The target is a thioredoxin family protein from Bacteroidota, possibly a single domain of a longer chain. The site in question combines parts of two helices, several strand residues and the neighbouring loops, including the C-terminal tail. The binder is a nanobody of 123 residues.

Target sequence: MTPETLSELKNNEPAVMLYFHNDVCGVCKVLWPKVEALMRERFPLIKVVRVDANESRELAGQIQMMSIPGLLLYMDGHEYYRGNGMVSMSQMEEQIARPYHLMFDQA

Starting nanobody: QVQLVESGGGLAKPGGSLRLSCVATGTIGRIIRMGWYRQAPGKDRELVAEIRILGYTNYADSVKGRFTISRDDAKNAVYLQMSDLKSEDTAVYYCNIITFDRNPESRKRADYWGQGTRVTVSS

Modelled complex:
């Protein structure tokens, strides 16, 4: 993923989460199933994109994604959540829920 | 089926003001983005202003400080307040909305355009 590709994704998707990982990251392997389940079950309108950190070094530098696993949520093109390492699913859910419902709730 | 009804175009003098309105009707998904584009004769269509559902705005450099976009989500309406009009603002102005299907399996995004309203600025 390049900075240009991220710019297109942010503009074309109402909400997108990036999940930064690589092939040798043990924590990424443990965390991913938890992130996938939470996002599918509670935030299905957020597009989730897996990003290989080794193939995305220019992007990681520009957005200051300094470690993996890394999570980065854009809502309406703006950053609303960032996490690194073994993040708490309950804390992530709490931070995402309000902007998600403001954006996607029917009145 | 979504229908866009535009109004507020017309003739203005340099330095004058106009207010464009666009109301979306029909079976509408969640409107995530609303905006105005314009096309002058012999030129490509260009973004004038957009406003996103969370309130962020984006303006073309040529209209910053002169034009203001706003939206009324209860009416599914978007407005463009145009002030300090110049001859180079002469164009057909198009309302645009982007909706998002709330079905997560499809995630269908739809892009709708008005038929345009002419704005003419001349002395």
């Amino acid at each position: 993923m390049t900075p240009e590709t991220l710019s297109e994704l942010k503009n074309n998707e109402p909400a997108v989460m990036l999940y930064f990982h690589n092939d040798v990251c043990g924590v990424c392997k443990v965390l991913w199933p938890k992130v996938e389940a939470l996002m599918r079950e509670r935030f299905p309108l957020i597009k989730v994109v897996r990003v290989d950190a080794n193939e995305s070094r220019e992007l990681a530098g520009q957005i200051q994604m300094m470690s993996i696993p890394g999570l980065l949520l854009y809502m309406d093109g703006h950053e609303y959540y960032r996490g690194n390492g073994m993040v708490s699913m309950s804390q992530m859910e709490e931070q995402i829920a309000r902007p998600y419902h403001l954006m996607f709730d029917q009145a | 089926q979504v229908q866009l009804v535009e109004s507020g175009g017309g003739l203005a003098k340099p330095g004058g003001s106009l207010r464009l309105s666009c109301v979306a009707t029909g079976t509408i998904g969640r409107i995530i983005r609303m905006g105005w584009y314009r096309q002058a004769p012999g030129k490509d269509r260009e973004l004038v202003a957009e406003i996103r559902i969370l309130g962020y705005t984006n303006y073309a450099d040529s209209v910053k400080g002169r034009f203001t976009i706003s939206r009324d989500d209860a009416k599914n309406a978007v407005y463009l307040q145009m002030s300090d009009l110049k001859s180079e603002d002469t164009a057909v102005y198009y309302c645009n909305i982007i909706t998002f299907d709330r079905n997560p399996e499809s995630r269908k995004r739809a892009d709708y355009w008005g038929q345009g309203t002419r704005v003419t600025v001349s002395s």

Numbering runs sequentially along each chain rather than following an antibody scheme. All structures and binding changes here are computed predictions, and none has been checked by measurement. Each round makes replacements in the running best, initially the starting nanobody, and is compared with it.

## Round 1: positions 52 and 100

We begin with R52→T in CDR2 and F100→A in CDR3. The binder's R52 hydrogen-bonds to target N11 and the D76 backbone and rests against D76, while F100 lies on target P14 and F104. Computed binding goes down. The variant cannot be placed reliably; shrinking two contact residues probably costs interface, though neither can be blamed alone.

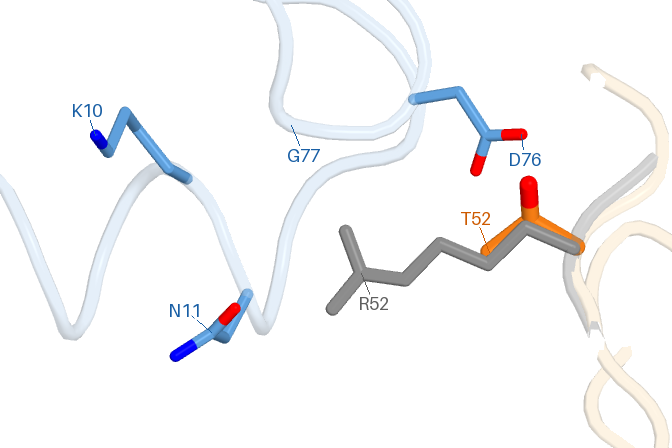
R52→T overlaid on the earlier pose near target N11 and D76, with the old side chain gray, the new one orange and target residues blue. Each close-up shows one of several predicted models, with close polar atoms joined by dashes; the discussion ignores those that don't recur across predictions.

## Round 2: positions 33 and 54

R33→Y alters a CDR1 arginine that touches target N11 and hydrogen-bonds to its backbone. L54→T alters a CDR2 leucine nestled among target M75, D76, Y80 and M103, its backbone bonded to D76. The pair is predicted to be harmful. No dependable pose emerges, but a short, polar threonine plausibly suits this largely hydrophobic patch poorly.

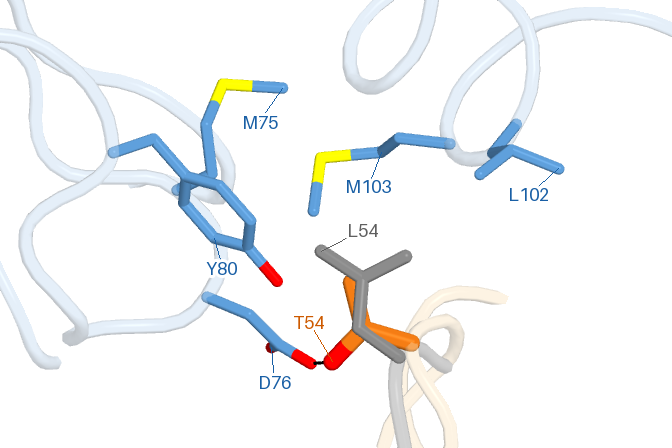
L54→T beside target M75, D76, Y80, L102 and M103.

## Round 3: position 56

Y56→G removes a CDR2 ring that leans on target H78 and hydrogen-bonds to Y80. Computed binding stays about level, and the running best stands. Glycine makes no lasting contact, and binder residues 53 and 54 lose their backbone bonds to target D76. However, the binder's R33 and R52 form salt bridges with that aspartate, which may compensate.

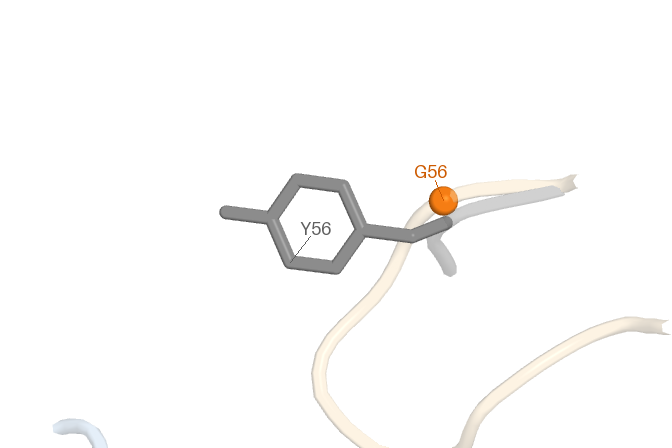
Y56→G, with no target residue near enough to draw.

## Round 4: positions 52 and 56

R52→G and Y56→P replace the arginine at target N11 and D76 and the tyrosine at H78 and Y80. The pair is predicted to be harmless, but offers no gain and is not kept. G52 only grazes D76, P56 rests on H78, and the backbone bonds to D76 vanish again. The binder's R33 once more pairs with D76, perhaps offsetting the losses.

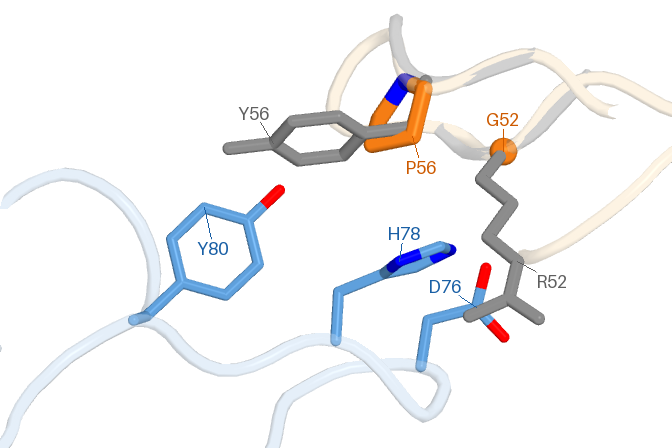
R52→G and Y56→P near target D76, H78 and Y80.

## Round 5: position 107

The binder's R107, in CDR3, hydrogen-bonds to the backbone of target P44 and I46 and lies against K47, despite their like charges. With R107→F, the nanobody is less likely to bind, by the model. Its pose becomes uncertain. A phenyl ring cannot donate hydrogen bonds, so these probably matter more than relief from charge repulsion.

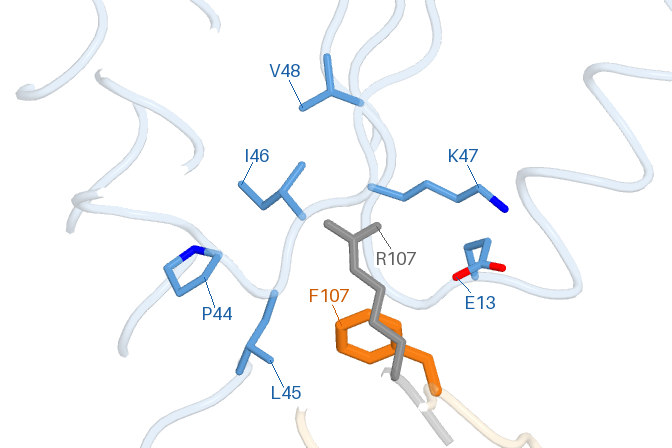
R107→F near target E13, P44, L45, I46 and K47.

## Round 6: positions 54 and 55

L54→V shortens the leucine among target M75, D76, Y80 and M103, and G55→A adds a methyl group to a neighbour with no regular contact. The modelled interface deteriorates. Without a trustworthy pose we can only infer why: valine may fall short of the patch, or alanine may strain a turn that favors glycine.

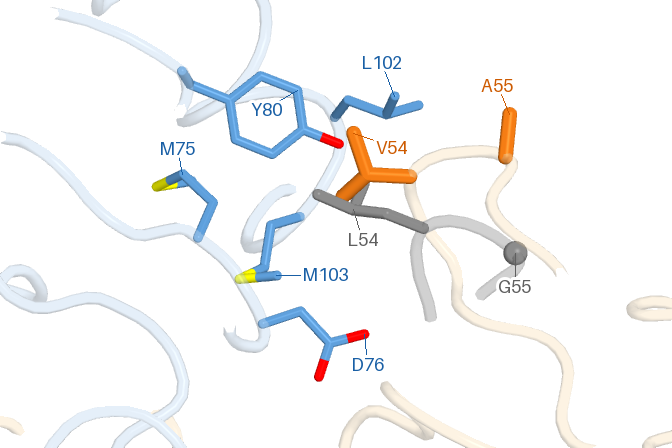
L54→V and G55→A beside target M75, D76, Y80 and M103.

## Round 7: positions 52 and 56

R52→F and Y56→W put new rings where the binder meets target N11 and D76, and H78 and Y80, respectively. Together they are predicted to boost binding, and this becomes the running best. F52 lies against D76 without arginine's hydrogen bonds, while W56 keeps the H78 contact and the bond to Y80. Broad rings may cover this surface better, but the credit belongs to the pair.

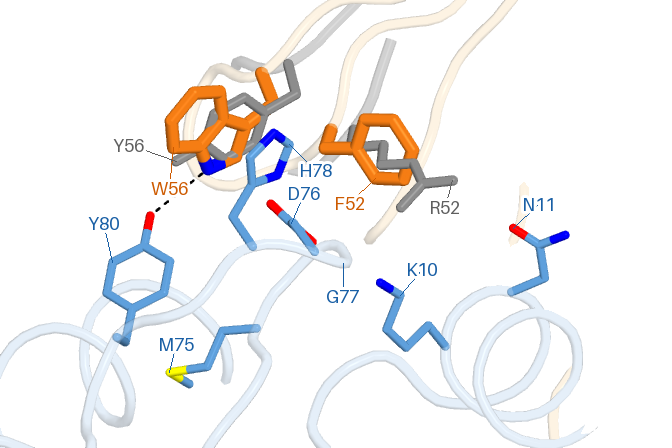
R52→F and Y56→W near target N11, D76, H78 and Y80.

## Round 8: positions 54 and 101

L54→K places a charge where leucine now touches target D76, Y80, L102 and M103. D101→E lengthens a CDR3 residue that only brushes target L45. Computed binding goes down sharply. No convincing pose remains. Burying lysine among hydrophobic groups is the likelier cause, although it is not tested alone.

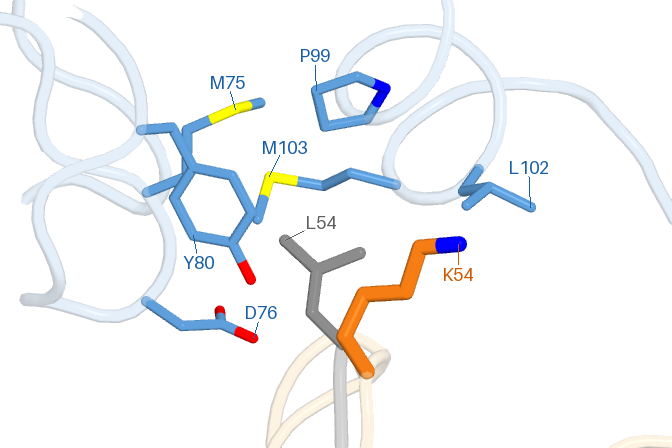
L54→K overlaid on the earlier pose near target M75, D76, Y80, L102 and M103.

## Round 9: positions 56 and 100

W56→Y restores tyrosine beside target H78 and Y80, and F100→Y adds a hydroxyl to the ring on target P14. The combination is predicted to diminish binding. Y56 touches both H78 and Y80 and retains the hydrogen bond, while Y100 reaches target E13 as well as P14. These contacts do not explain the decline.

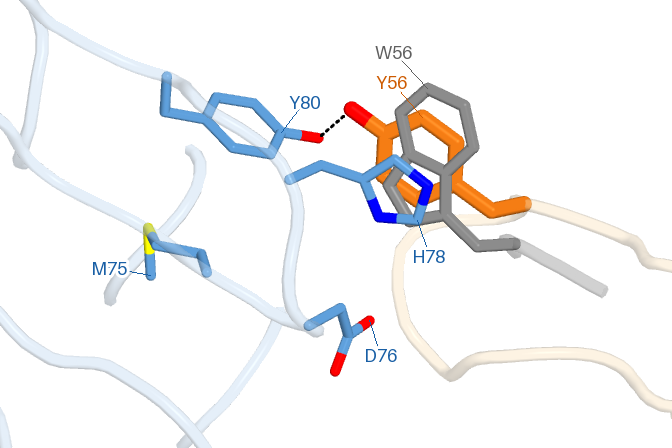
W56→Y near target M75, D76, H78 and Y80.

## Round 10: positions 102 and 103

R102→K changes a CDR3 arginine that hydrogen-bonds to the backbone of target F104 and touches Q106. N103→I changes its neighbour, in marginal contact with target L45. The modelled interface deteriorates. K102 merely skims L45 and the target's tail, and I103 stays marginal. Lysine may give up arginine's hold without supplying useful packing, or isoleucine may disturb the loop.

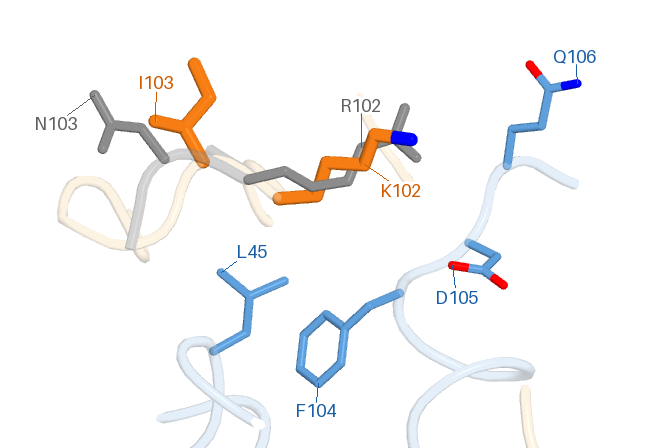
R102→K and N103→I near target L45, F104, D105 and Q106.

## Round 11: positions 53 and 56

I53→V trims a CDR2 residue resting on target M103, and W56→F replaces the ring at H78 and Y80. Computed binding hardly moves, so neither is carried forward. V53 keeps M103 and regains a backbone bond to target D76. F56 loses the hydrogen bond but touches D76, H78 and Y80, so gains and losses may cancel.

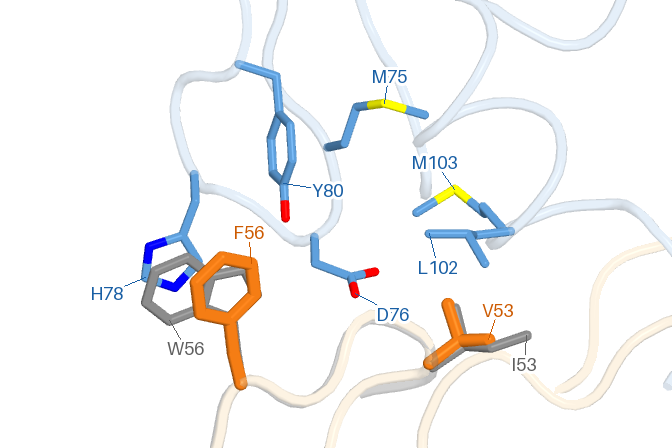
I53→V and W56→F near target D76, H78, Y80 and M103.

## Round 12: position 53

I53→A cuts the side chain on target M103 down to a methyl group. Computed binding goes up greatly, giving a new running best. A53 still touches M103, and its backbone bonds to target D76. Elsewhere, the binder's R30 settles on target F104, R102 forms a salt bridge with D105, and R107 bonds to the L45 backbone. The valine variant also made the D76 bond, so that bond alone cannot explain the gain. More likely, removing bulk lets the whole nanobody seat better.

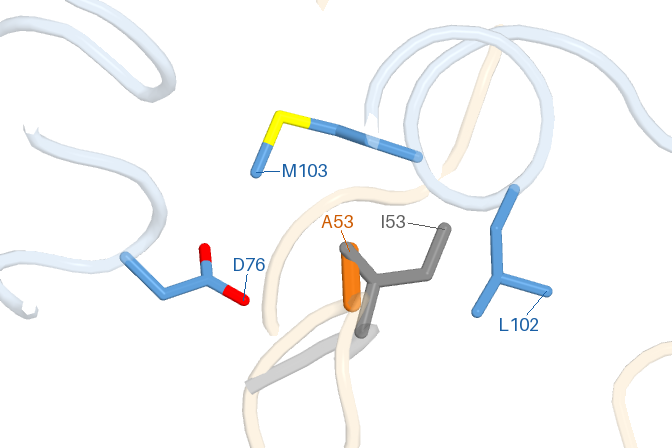
I53→A beside target D76, L102 and M103.

## Round 13: positions 52 and 56

F52→V and W56→Y shrink the side chains on target D76 and on H78 and Y80. The variant is much less likely to bind, by the model. Both residues keep those partners, though the binder's R102 loses its salt bridge to target D105. The contacts hardly account for so large a drop; reduced surface coverage is one possibility.

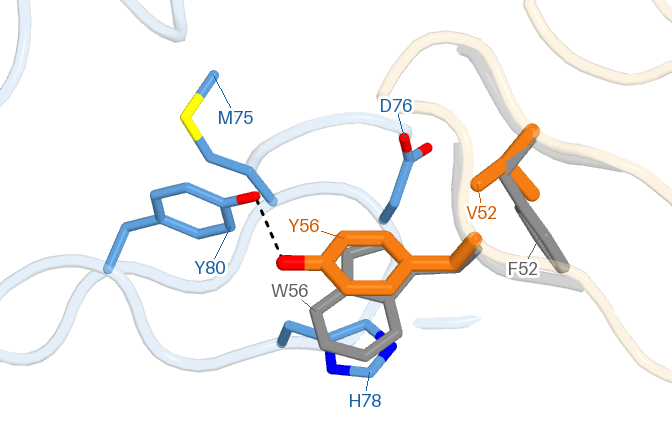
F52→V and W56→Y near target M75, D76, H78 and Y80.

## Round 14: positions 30 and 102

R30→K replaces a CDR1 arginine that bonds to the backbone of target L102 and M103 and lies on F104. R102→L replaces one that touches target L45, bonds to the F104 backbone and pairs with D105. The predicted effect is neutral, and the running best stays. K30 bonds to the D105 backbone instead, while the new leucine contacts L45 and F104. Hydrophobic packing may make up for lost polar contacts.

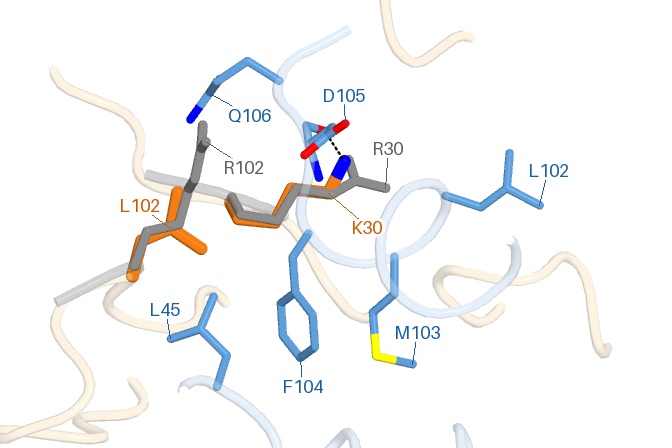
R30→K and R102→L near target L45, M103, F104 and D105.

## Round 15: position 31

I31→L changes a CDR1 residue with no persistent target contact. It is predicted to be harmless, without earning a place in the running best. Leucine also stays off the target. The salt bridge from binder R102 to target D105 disappears, suggesting that it contributes little.

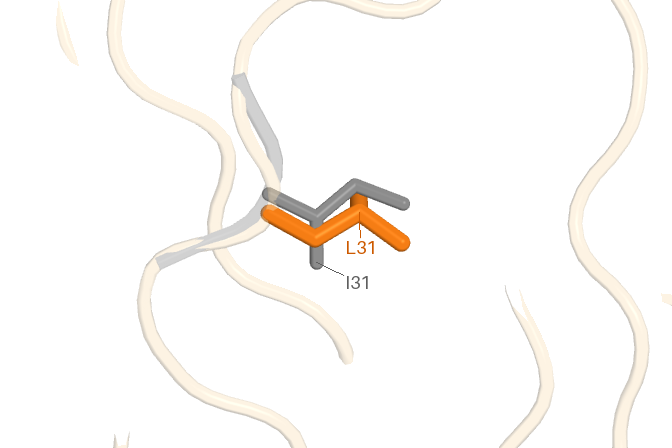
I31→L, with no target residue within drawing range.

## Round 16: positions 29 and 102

G29→E adds an acid to a CDR1 position that grazes target Q106. R102→T shortens the arginine spanning target L45, F104 and D105. The modelled interface improves, and both replacements enter the running best. E29 still only grazes Q106, and T102 keeps just the L45 contact. No new contact explains the gain, and neither replacement can claim it alone.

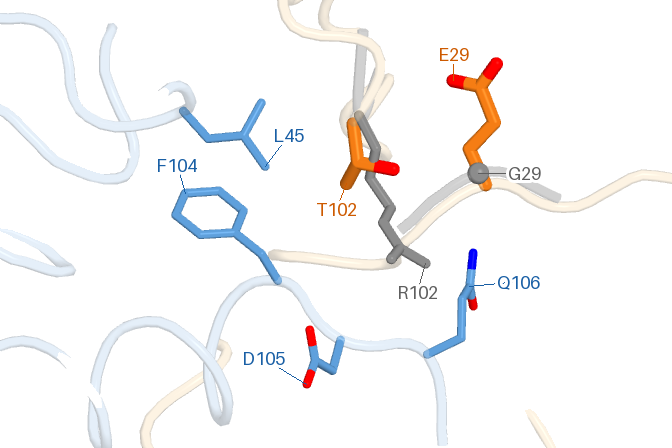
G29→E and R102→T near target L45, F104, D105 and Q106.

## Round 17: position 30

R30→V removes the group that bonds to the backbone of target L102 and M103, from a residue also touching F104. Computed binding is essentially unchanged, and arginine stays. V30 keeps the F104 contact, while the binder's I31 gains a backbone bond to target Q106 and W56 reaches D76. Arginine's hydrogen bonds therefore appear replaceable.

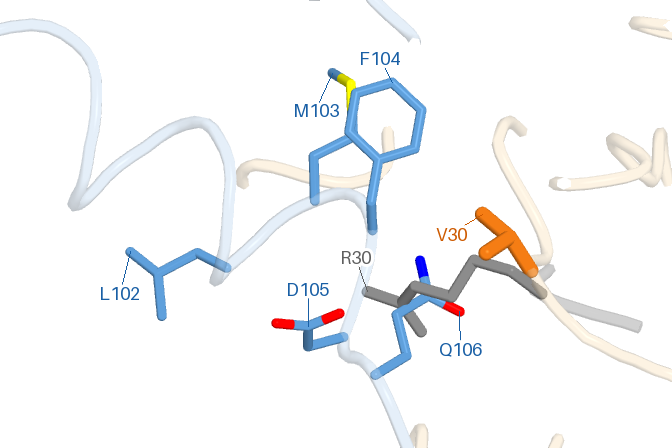
R30→V beside target L102, M103, F104 and Q106.

## Round 18: positions 30 and 100

R30→Q alters the same arginine at target L102, M103 and F104, and F100→W enlarges a ring now seated on P14, L45 and F104. The pair is predicted to be very harmful. Q30 touches Q106 and F104, bonding to the latter's backbone. W100 meets E13 and P14 but leaves L45 and F104, and the binder's R109 loses its hold on target N12. Since position 30 tolerates valine, an oversized tryptophan is the likelier cause.

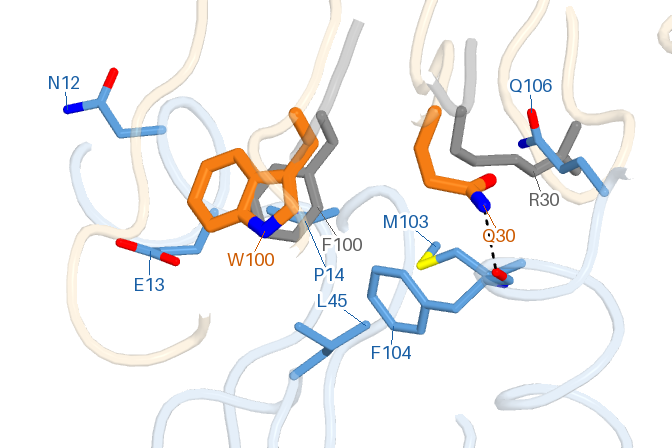
R30→Q and F100→W near target E13, P14, L45, F104 and Q106.

## Round 19: position 32

I32→Y puts a phenol ring in place of a CDR1 isoleucine resting on target P14. Computed binding goes down. Y32 still touches P14, and the binder's R107 gains a bond to the target I46 backbone. The contacts reveal no clear cause, though the larger ring may fit less comfortably.

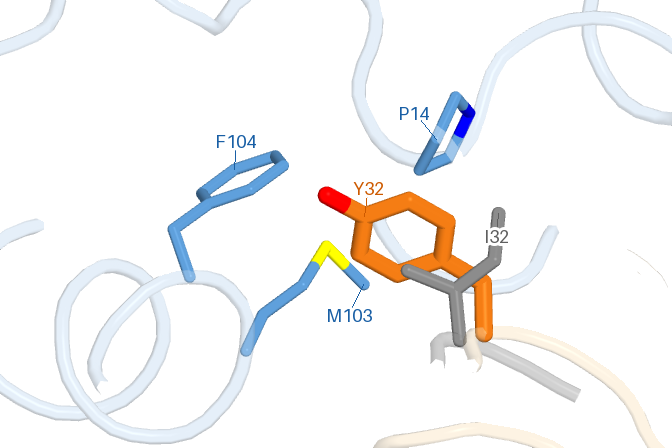
I32→Y beside target P14, M103 and F104.

## The design and its target

The overall best comes from round 16 and carries G29→E, R52→F, I53→A, Y56→W and R102→T. Its predicted binding is far better than the starting nanobody's, and its interface is modelled with confidence.

Final nanobody: QVQLVESGGGLAKPGGSLRLSCVATGTIERIIRMGWYRQAPGKDRELVAEIFALGWTNYADSVKGRFTISRDDAKNAVYLQMSDLKSEDTAVYYCNIITFDTNPESRKRADYWGQGTRVTVSS

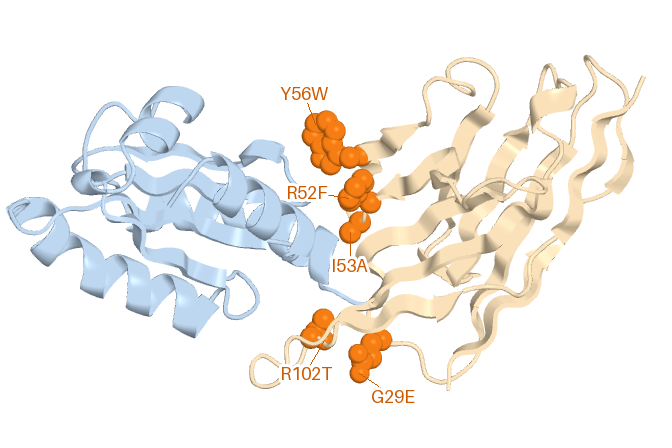
The final complex, with the target pale blue, the binder pale orange and side chains that differ from the start as orange spheres.

The predictions favor a CDR2 that fits closely around target M75, D76, H78, Y80, L102 and M103. That means a small alanine at binder position 53, leucine at 54, backbone hydrogen bonds from both to D76, and the aromatic pair F52 and W56 on either side. Bulk at 53 is disfavored, and every variant replacing L54 fares worse in the model, although each carries a second change.

On the patch formed by target P14, L45 and F104, the predictions favor moderately sized hydrophobic residues, namely the binder's I32 and F100, with its T102 and P104 against L45. Tyrosine at 32 is best avoided, as, less certainly, are alanine, tyrosine and tryptophan at 100.

At the polar rim, the model prefers arginine to phenylalanine at binder position 107, where it ends up pairing with target E13 and bonding to the L45 backbone. The binder's R109 adds bonds to the backbone of target N11 and N12. Binder positions 30 and 31 appear more forgiving, and a salt bridge to target D105 seems unnecessary.